# Mutating a nanobody against asparagine synthetase B

The surface this nanobody covered on asparagine synthetase B from Bacteroidota was made almost entirely of loops, mixing aromatic and aliphatic side chains with polar groups and exposed backbone. Every structure and outcome here was computed, with no confirmation by experiment.

Target sequence: MKTKALLLLMLVTFIGYGQKSPAETAEGTVDGVHITIDYGSPRVNGRTIYGNLVPYGKIWRAGANKNTTIKFDKEVSIEGKKIPAGKYGFFIIPNENGSWTAIFNKKNDGWGAYDYKESDDALRLDVEAHNTDENKEELMFKVTEDAIKFAWADKYLKLKLK

Starting nanobody: QVQLVESGGGLVQPGGSLRLSCAASGFTFSDHYMTWVRQAPGKGPEWIAVIADDGRTARTDSTKGRFTISRDNAKNTLYLQMTSLKPEDTALYYCAKNGQITLGIEYRGPGTQVTVSS

Structure prediction before any mutation:
Amino acid sequence: MKTKALLLLMLVTFIGYGQKSPAETAEGTVDGVHITIDYGSPRVNGRTIYGNLVPYGKIWRAGANKNTTIKFDKEVSIEGKKIPAGKYGFFIIPNENGSWTAIFNKKNDGWGAYDYKESDDALRLDVEAHNTDENKEELMFKVTEDAIKFAWADKYLKLKLK
Amino acid sequence: QVQLVESGGGLVQPGGSLRLSCAASGFTFSDHYMTWVRQAPGKGPEWIAVIADDGRTARTDSTKGRFTISRDNAKNTLYLQMTSLKPEDTALYYCAKNGQITLGIEYRGPGTQVTVSS
Repeated sequence: MKTKALLLLMLVTFIGYGQKSPAETAEGTVDGVHITIDYGSPRVNGRTIYGNLVPYGKIWRAGANKNTTIKFDKEVSIEGKKIPAGKYGFFIIPNENGSWTAIFNKKNDGWGAYDYKESDDALRLDVEAHNTDENKEELMFKVTEDAIKFAWADKYLKLKLK
Repeated sequence: QVQLVESGGGLVQPGGSLRLSCAASGFTFSDHYMTWVRQAPGKGPEWIAVIADDGRTARTDSTKGRFTISRDNAKNTLYLQMTSLKPEDTALYYCAKNGQITLGIEYRGPGTQVTVSS
């Protein structure tokens, strides 16, 4: 292979696309309930997130591009409240006071703020937003042995399932 | 260096049809929701239709199903097929790039004029 062809290939690999928010899936099992979370994973990329890019007091689909969905294959208890088996649209309302709202909506294929209706909520939870120890550049969901965790930028939420 | 360039506008008689196009560059087109907005003289902007990166669409009720949004990701092009045009559809039509995080409009093109008149 000629040296010019190798250099051209390296130059092409440095041509940037815009920001990427790859589709991700997080899975786990808590007390025999299989949980699947599909979401887009945006990056902070030097931006101010909460209170700027993601305004306080407004519904947000907790991701990028496609809706964030959380599926339970059986009835589950979240923060002491039961929710039936099913696939739900997941939303967050950030709040400057640190008490955020986590929402499980029956409409999992909607258009975020364009068509969100509170009447479609299956469950609404007030949860504490905790400060992260370090910037979480990538938005991530995780299913632990006893919780669903969400983290991005300087905040994380823990939704206890036990 | 985001660029959105609309075309396909013009003068058309009531009942006619037009297909608007929007050529996009400077971002990964296939990763973004895209929107058509119109603005009639002396009025505020009116949202017309949105298309997701996966091809799902939604549209305003005010056009009563006469307008259809579509995209060709291979050509980085957004479309608006307009049918049964009425004088009330006279406006500047512009395409817009939605943000990925909250779906708010981040950038819009200069627009293409549609004039529906006898």

Residues are numbered sequentially along each chain, with no antibody numbering scheme. All mutations were in the binder, each step building on the running best.

1. R56F replaced a CDR2 arginine that lay against the target's Trp111. The variant was predicted to show weaker binding than the starting design. It could not be placed reliably on the target, so contacts offered no explanation, though a rigid ring may suit this spot less than a flexible, charged chain.

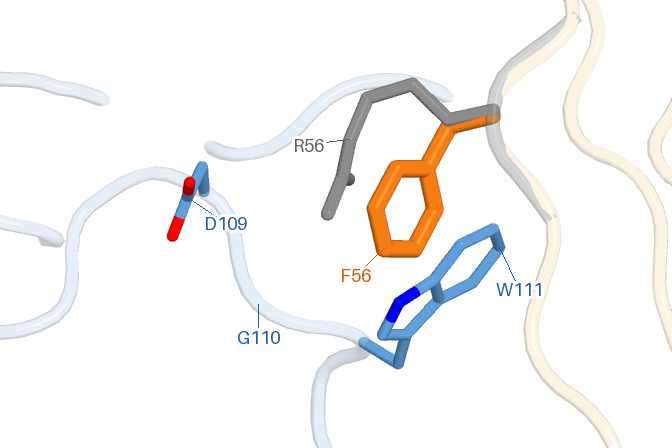
R56F overlaid on the earlier pose, with the old side chain gray, the new one orange, and target Asp109, Gly110 and Trp111 blue. These views use one predicted model apiece and draw its polar contacts as dashes; a bond that most other predictions lack is treated as absent in the text.

2. T57P and L103I came together. Thr57 in CDR2 grazed target Trp111, while Leu103 in CDR3 rested on target Arg61 and Tyr114, its backbone hydrogen-bonded to the latter. The pair weakened predicted binding and left the pose uncertain. Proline and beta-branched isoleucine both restrict the backbone, and either could have been responsible.

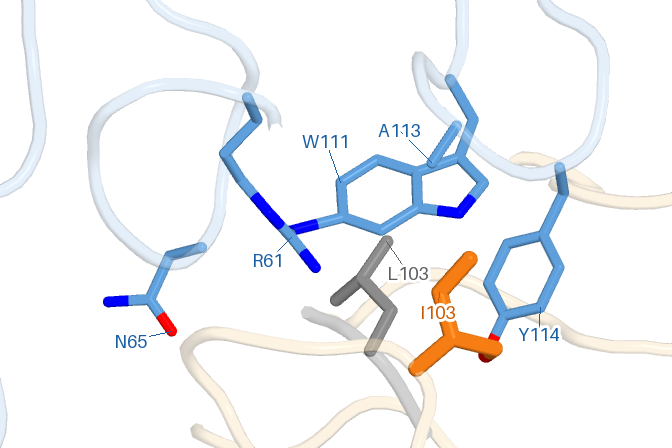
L103I beside target Arg61, Trp111 and Tyr114.

3. H32Y changed a CDR1 histidine with no consistent target contact. With tyrosine in place, the binder plausibly bound better, according to the prediction, and the mutation was kept. Tyr32 made no lasting contact in this structure either, leaving the gain unexplained.

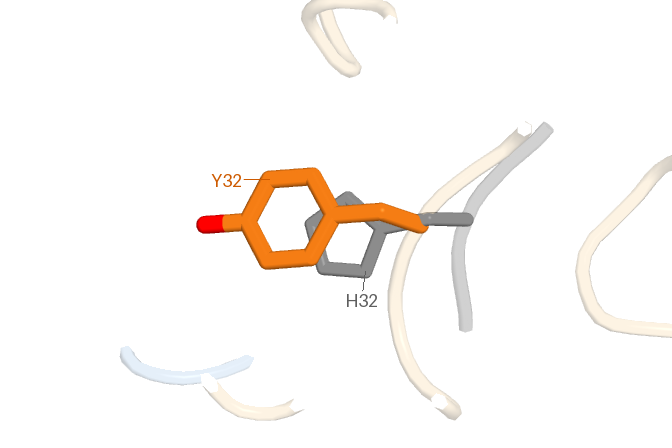
H32Y, with no target residue near enough to draw.

4. I101V shortened a CDR3 side chain nestled among target Pro42, Leu53, Trp60 and Trp152. Compared with the running best, its computed binding was judged better, and it was carried forward. Valine kept those contacts and the backbone hydrogen bonds to target Trp60 and Arg61, while binder Gln100 gained a bond to the backbone of target Ser21. The smaller residue may have let the loop settle more comfortably.

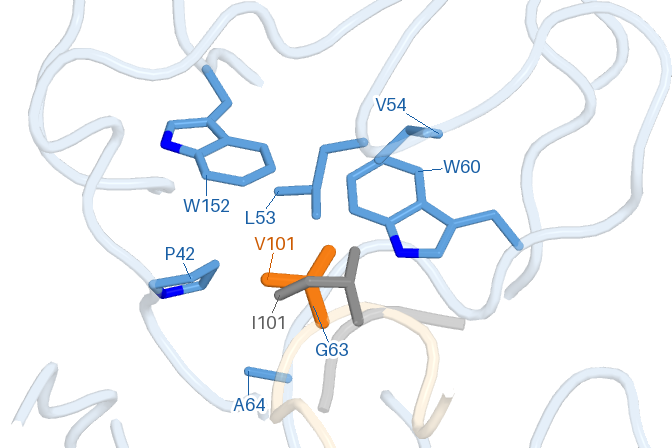
I101V among target Pro42, Leu53, Trp60 and Trp152.

5. V101A trimmed the side chain in that same hydrophobic pocket further. Against the running best, the variant lost heavily on predicted affinity. No dependable pose emerged; a lone methyl group was probably too little to fill the pocket.

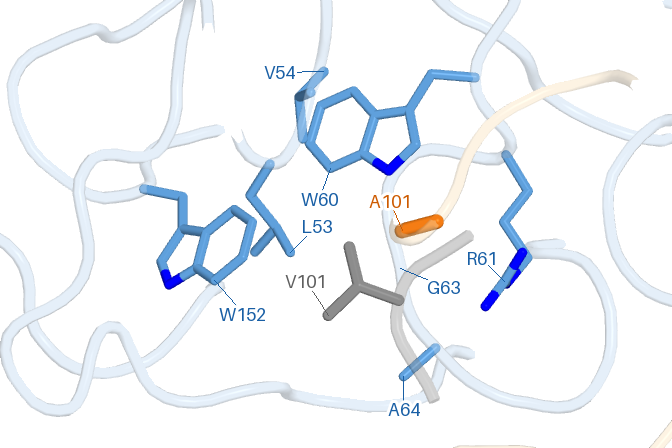
V101A near target Leu53, Trp60 and Trp152.

6. T102I replaced a CDR3 threonine that only brushed target Leu53, Trp60, Arg61 and Tyr114. Binding was expected to be weaker than the running best's. Isoleucine leaned on Trp60, but the binder lost hydrogen bonds to the target backbone: Gln100's to Ser21, and one that Tyr32 had by then formed to Gln19. The added packing apparently did not compensate.

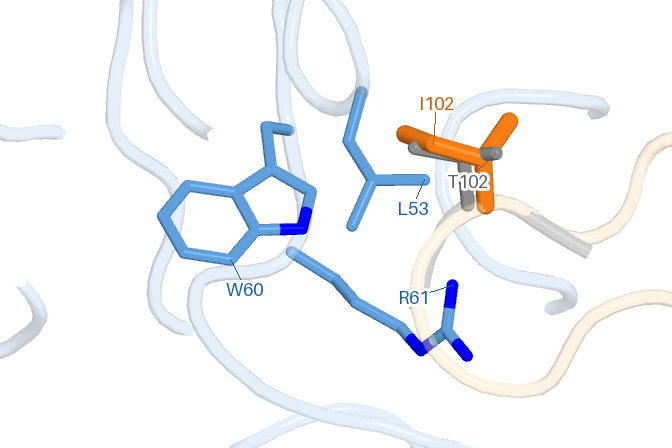
T102I beside target Leu53, Trp60 and Arg61.

7. Y33W exchanged a CDR1 tyrosine that sat against target Asn65 and Trp111 and hydrogen-bonded to the backbone of Asn65 and Lys66. The variant was predicted to show much weaker binding than the running best. Tryptophan kept the packing but lost those bonds, and binder Tyr32 let go of target Gln19. New contacts from binder Asn98 to target Tyr114 and binder Thr102 to target Val54 did not make up for this, suggesting that the tyrosine hydroxyl mattered.

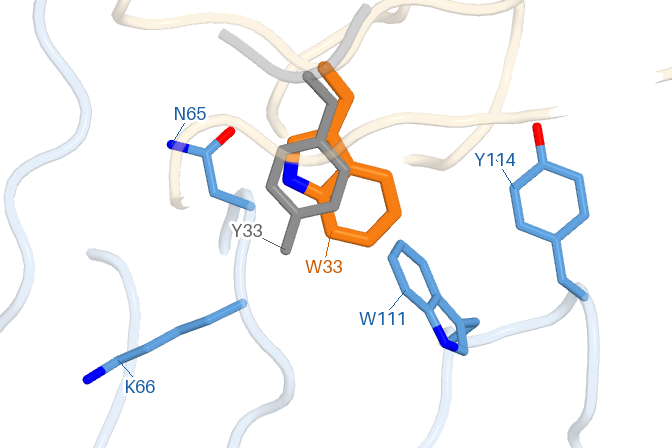
Y33W beside target Asn65, Lys66, Trp111 and Tyr114.

8. T102S removed a methyl group from the lightly engaged Thr102. This weakened modelled binding. Serine still skimmed target Leu53, Trp60 and Arg61, and binder Asn98 gained a hydrogen bond to target Tyr114, but Gln100 again lost its bond to the target's Ser21 backbone. Since larger and smaller replacements shared that loss, threonine may have helped shape CDR3.

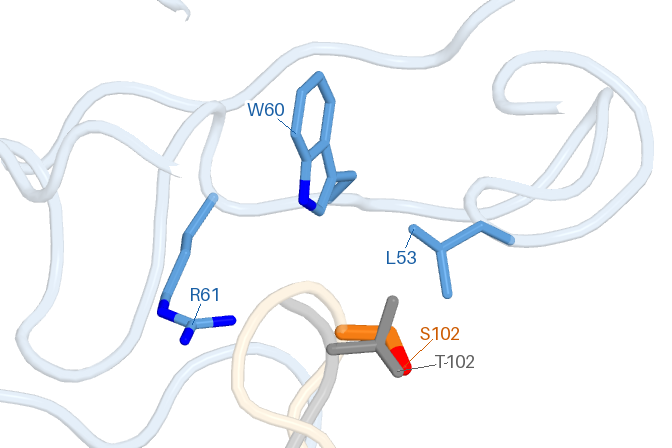
T102S beside target Leu53, Trp60 and Arg61.

9. A58V and V101Q altered a CDR2 alanine touching target Trp111 and the valine in the hydrophobic pocket. With both in place, the binder was predicted to bind far worse, and its position was unresolved. Burying a polar amide was a likely cost, though neither mutation was tried alone.

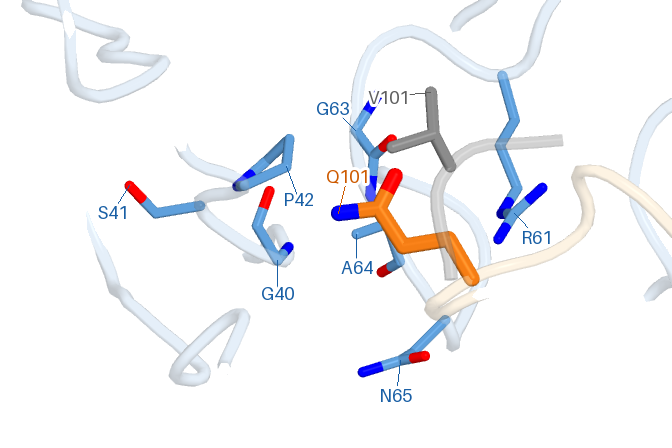
V101Q overlaid on the earlier pose, near target Pro42, Arg61, Ala64 and Asn65.

10. Y32R and R56Y replaced the tyrosine bonded to the target's Gln19 backbone and the arginine on target Trp111. Set against the running best, the variant's computed binding was judged far worse, with no trustworthy pose. An aromatic residue at position 56 echoed step 1, but Arg32 could also have contributed.

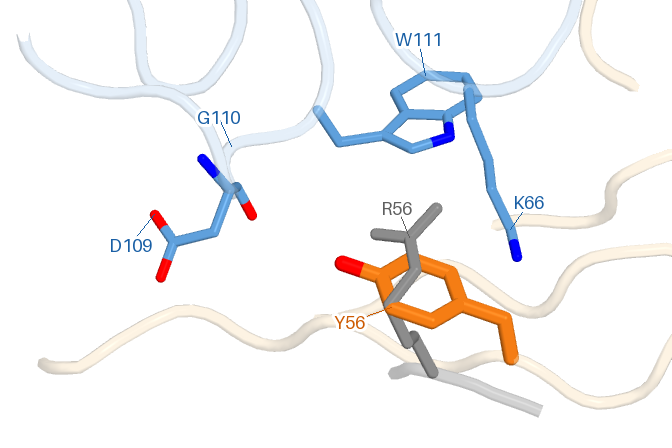
R56Y near target Lys66, Asp109 and Trp111.

11. Q100E put a charge on a CDR3 residue that hydrogen-bonded to target Ser21 and pressed against Ser21 and Asn65. The variant roughly tied with the running best on predicted affinity and was not kept. Glutamate traded those contacts for a salt bridge with target Arg47 and packing against Ala64, while its backbone stayed bonded to target Arg61 and Asn65. Gains and losses seemed to cancel.

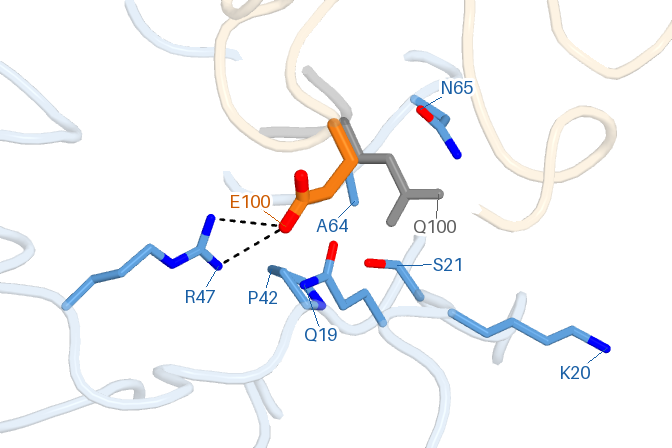
Q100E among target Ser21, Arg47, Ala64 and Asn65.

12. Y32N and R56Y revisited the binder's contacts with target Gln19 and Trp111, this time with a small amide at position 32. Binding was expected to be far weaker than the running best's, and no clear placement was found. Tyr56, shared with step 10, was a reasonable suspect, but its effect was never isolated.

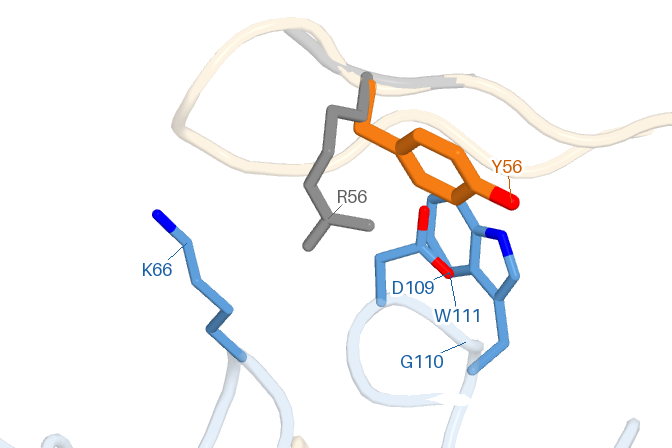
R56Y overlaid on the earlier pose, near target Lys66, Asp109 and Trp111.

13. L103E swapped in an acid for the leucine that lay on target Arg61 and bonded through its backbone to Tyr114. The variant was predicted to show much weaker binding than the running best. Its pose was unreliable. Despite the nearby arginine, this site probably preferred a nonpolar partner to a carboxylate that would have to shed water.

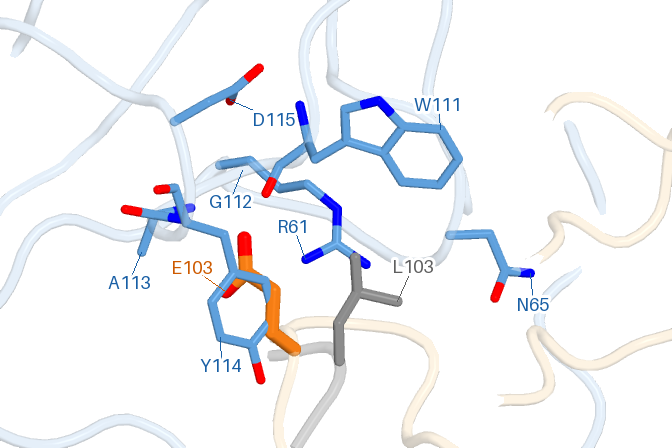
L103E overlaid on the earlier pose, near target Arg61, Trp111, Tyr114 and Asp115.

14. Y33F and Q100V changed the tyrosine bonded to the target's Asn65 and Lys66 backbone and the glutamine bonded to target Ser21. Together they sharply weakened predicted binding, leaving no convincing pose. Neither new side chain could form hydrogen bonds, a plausible cause, though the blame could not be divided.

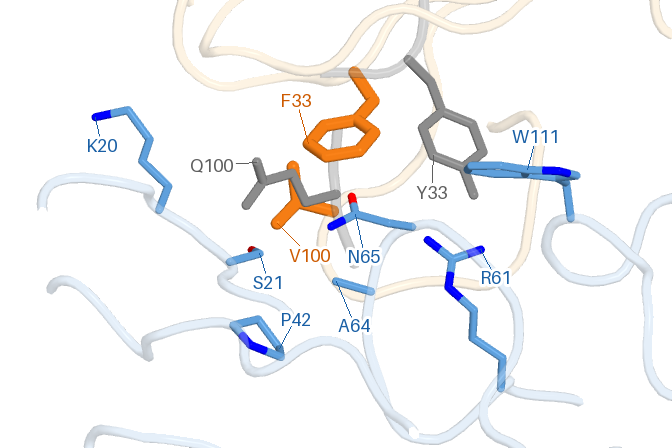
Q100V and Y33F near target Ser21, Asn65 and Trp111.

15. Y32A and A58Y replaced the tyrosine bonded to target Gln19 and the alanine touching target Trp111. With both in place, the binder was predicted to bind better, and it became the running best. Ala32 had no stable contact, whereas Tyr58 spanned target Trp111, Tyr114 and Asp115. Binder Trp47 also met target Tyr114, binder Arg56 reached target Lys66, and binder Asp53 formed a salt bridge with target Lys20. Broader aromatic packing may explain the gain, but neither mutation could be credited alone.

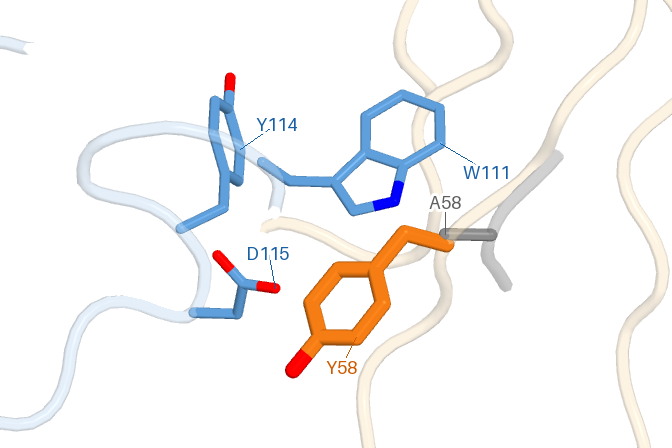
A58Y beside target Trp111, Tyr114 and Asp115.

16. N98L replaced a CDR3 asparagine hydrogen-bonded to target Tyr114. Its computed binding was judged about equivalent to the running best's, so asparagine stayed. Leucine settled against target Trp111, as did binder Trp47 and Leu103, but binder Ala52 and Arg56 lost that ring and Tyr58 lost target Tyr114. The packing seemed merely to have been redistributed.

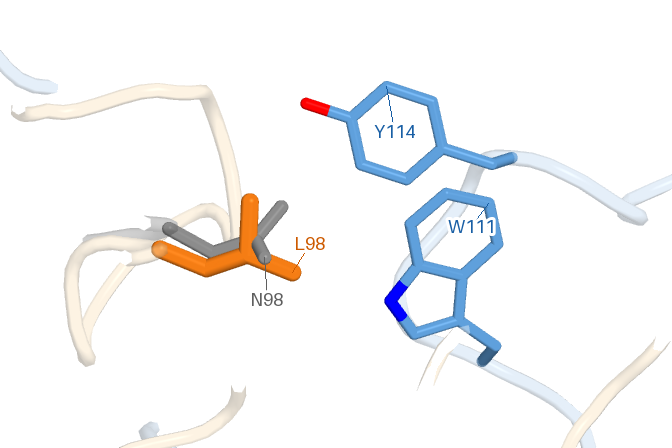
N98L beside target Trp111 and Tyr114.

The best design overall came from step 15 and differed from the start by H32A, A58Y and I101V. Its predicted binding was far better than the start's, with moderate confidence in the modelled interface.

Final nanobody: QVQLVESGGGLVQPGGSLRLSCAASGFTFSDAYMTWVRQAPGKGPEWIAVIADDGRTYRTDSTKGRFTISRDNAKNTLYLQMTSLKPEDTALYYCAKNGQVTLGIEYRGPGTQVTVSS

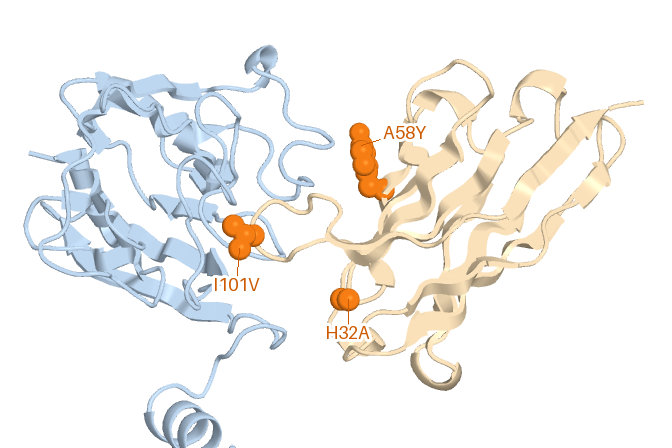
The final complex, with the target pale blue, the binder pale orange, and the H32A, A58Y and I101V side chains as orange spheres.

The predictions favored a CDR3 anchored by backbone hydrogen bonds and a compact, branched hydrophobe at binder position 101. In the target's pocket of Pro42, Leu53, Trp60 and Trp152, valine beat isoleucine, and alanine fell far short. Around that anchor, they favored threonine at 102, leucine at 103, and glutamine or glutamate at 100, while 98 accepted asparagine or leucine.

Around the target's Trp111, they favored binder Tyr33, with its hydroxyl reaching the target backbone, along with Arg56 and, at least when paired with Ala32, Tyr58. The changes to avoid were tryptophan at 33, phenylalanine and perhaps tyrosine at 56, glutamate at 103, probably a polar residue at 101, and removing the hydrogen-bonding groups from 33 and 100 together.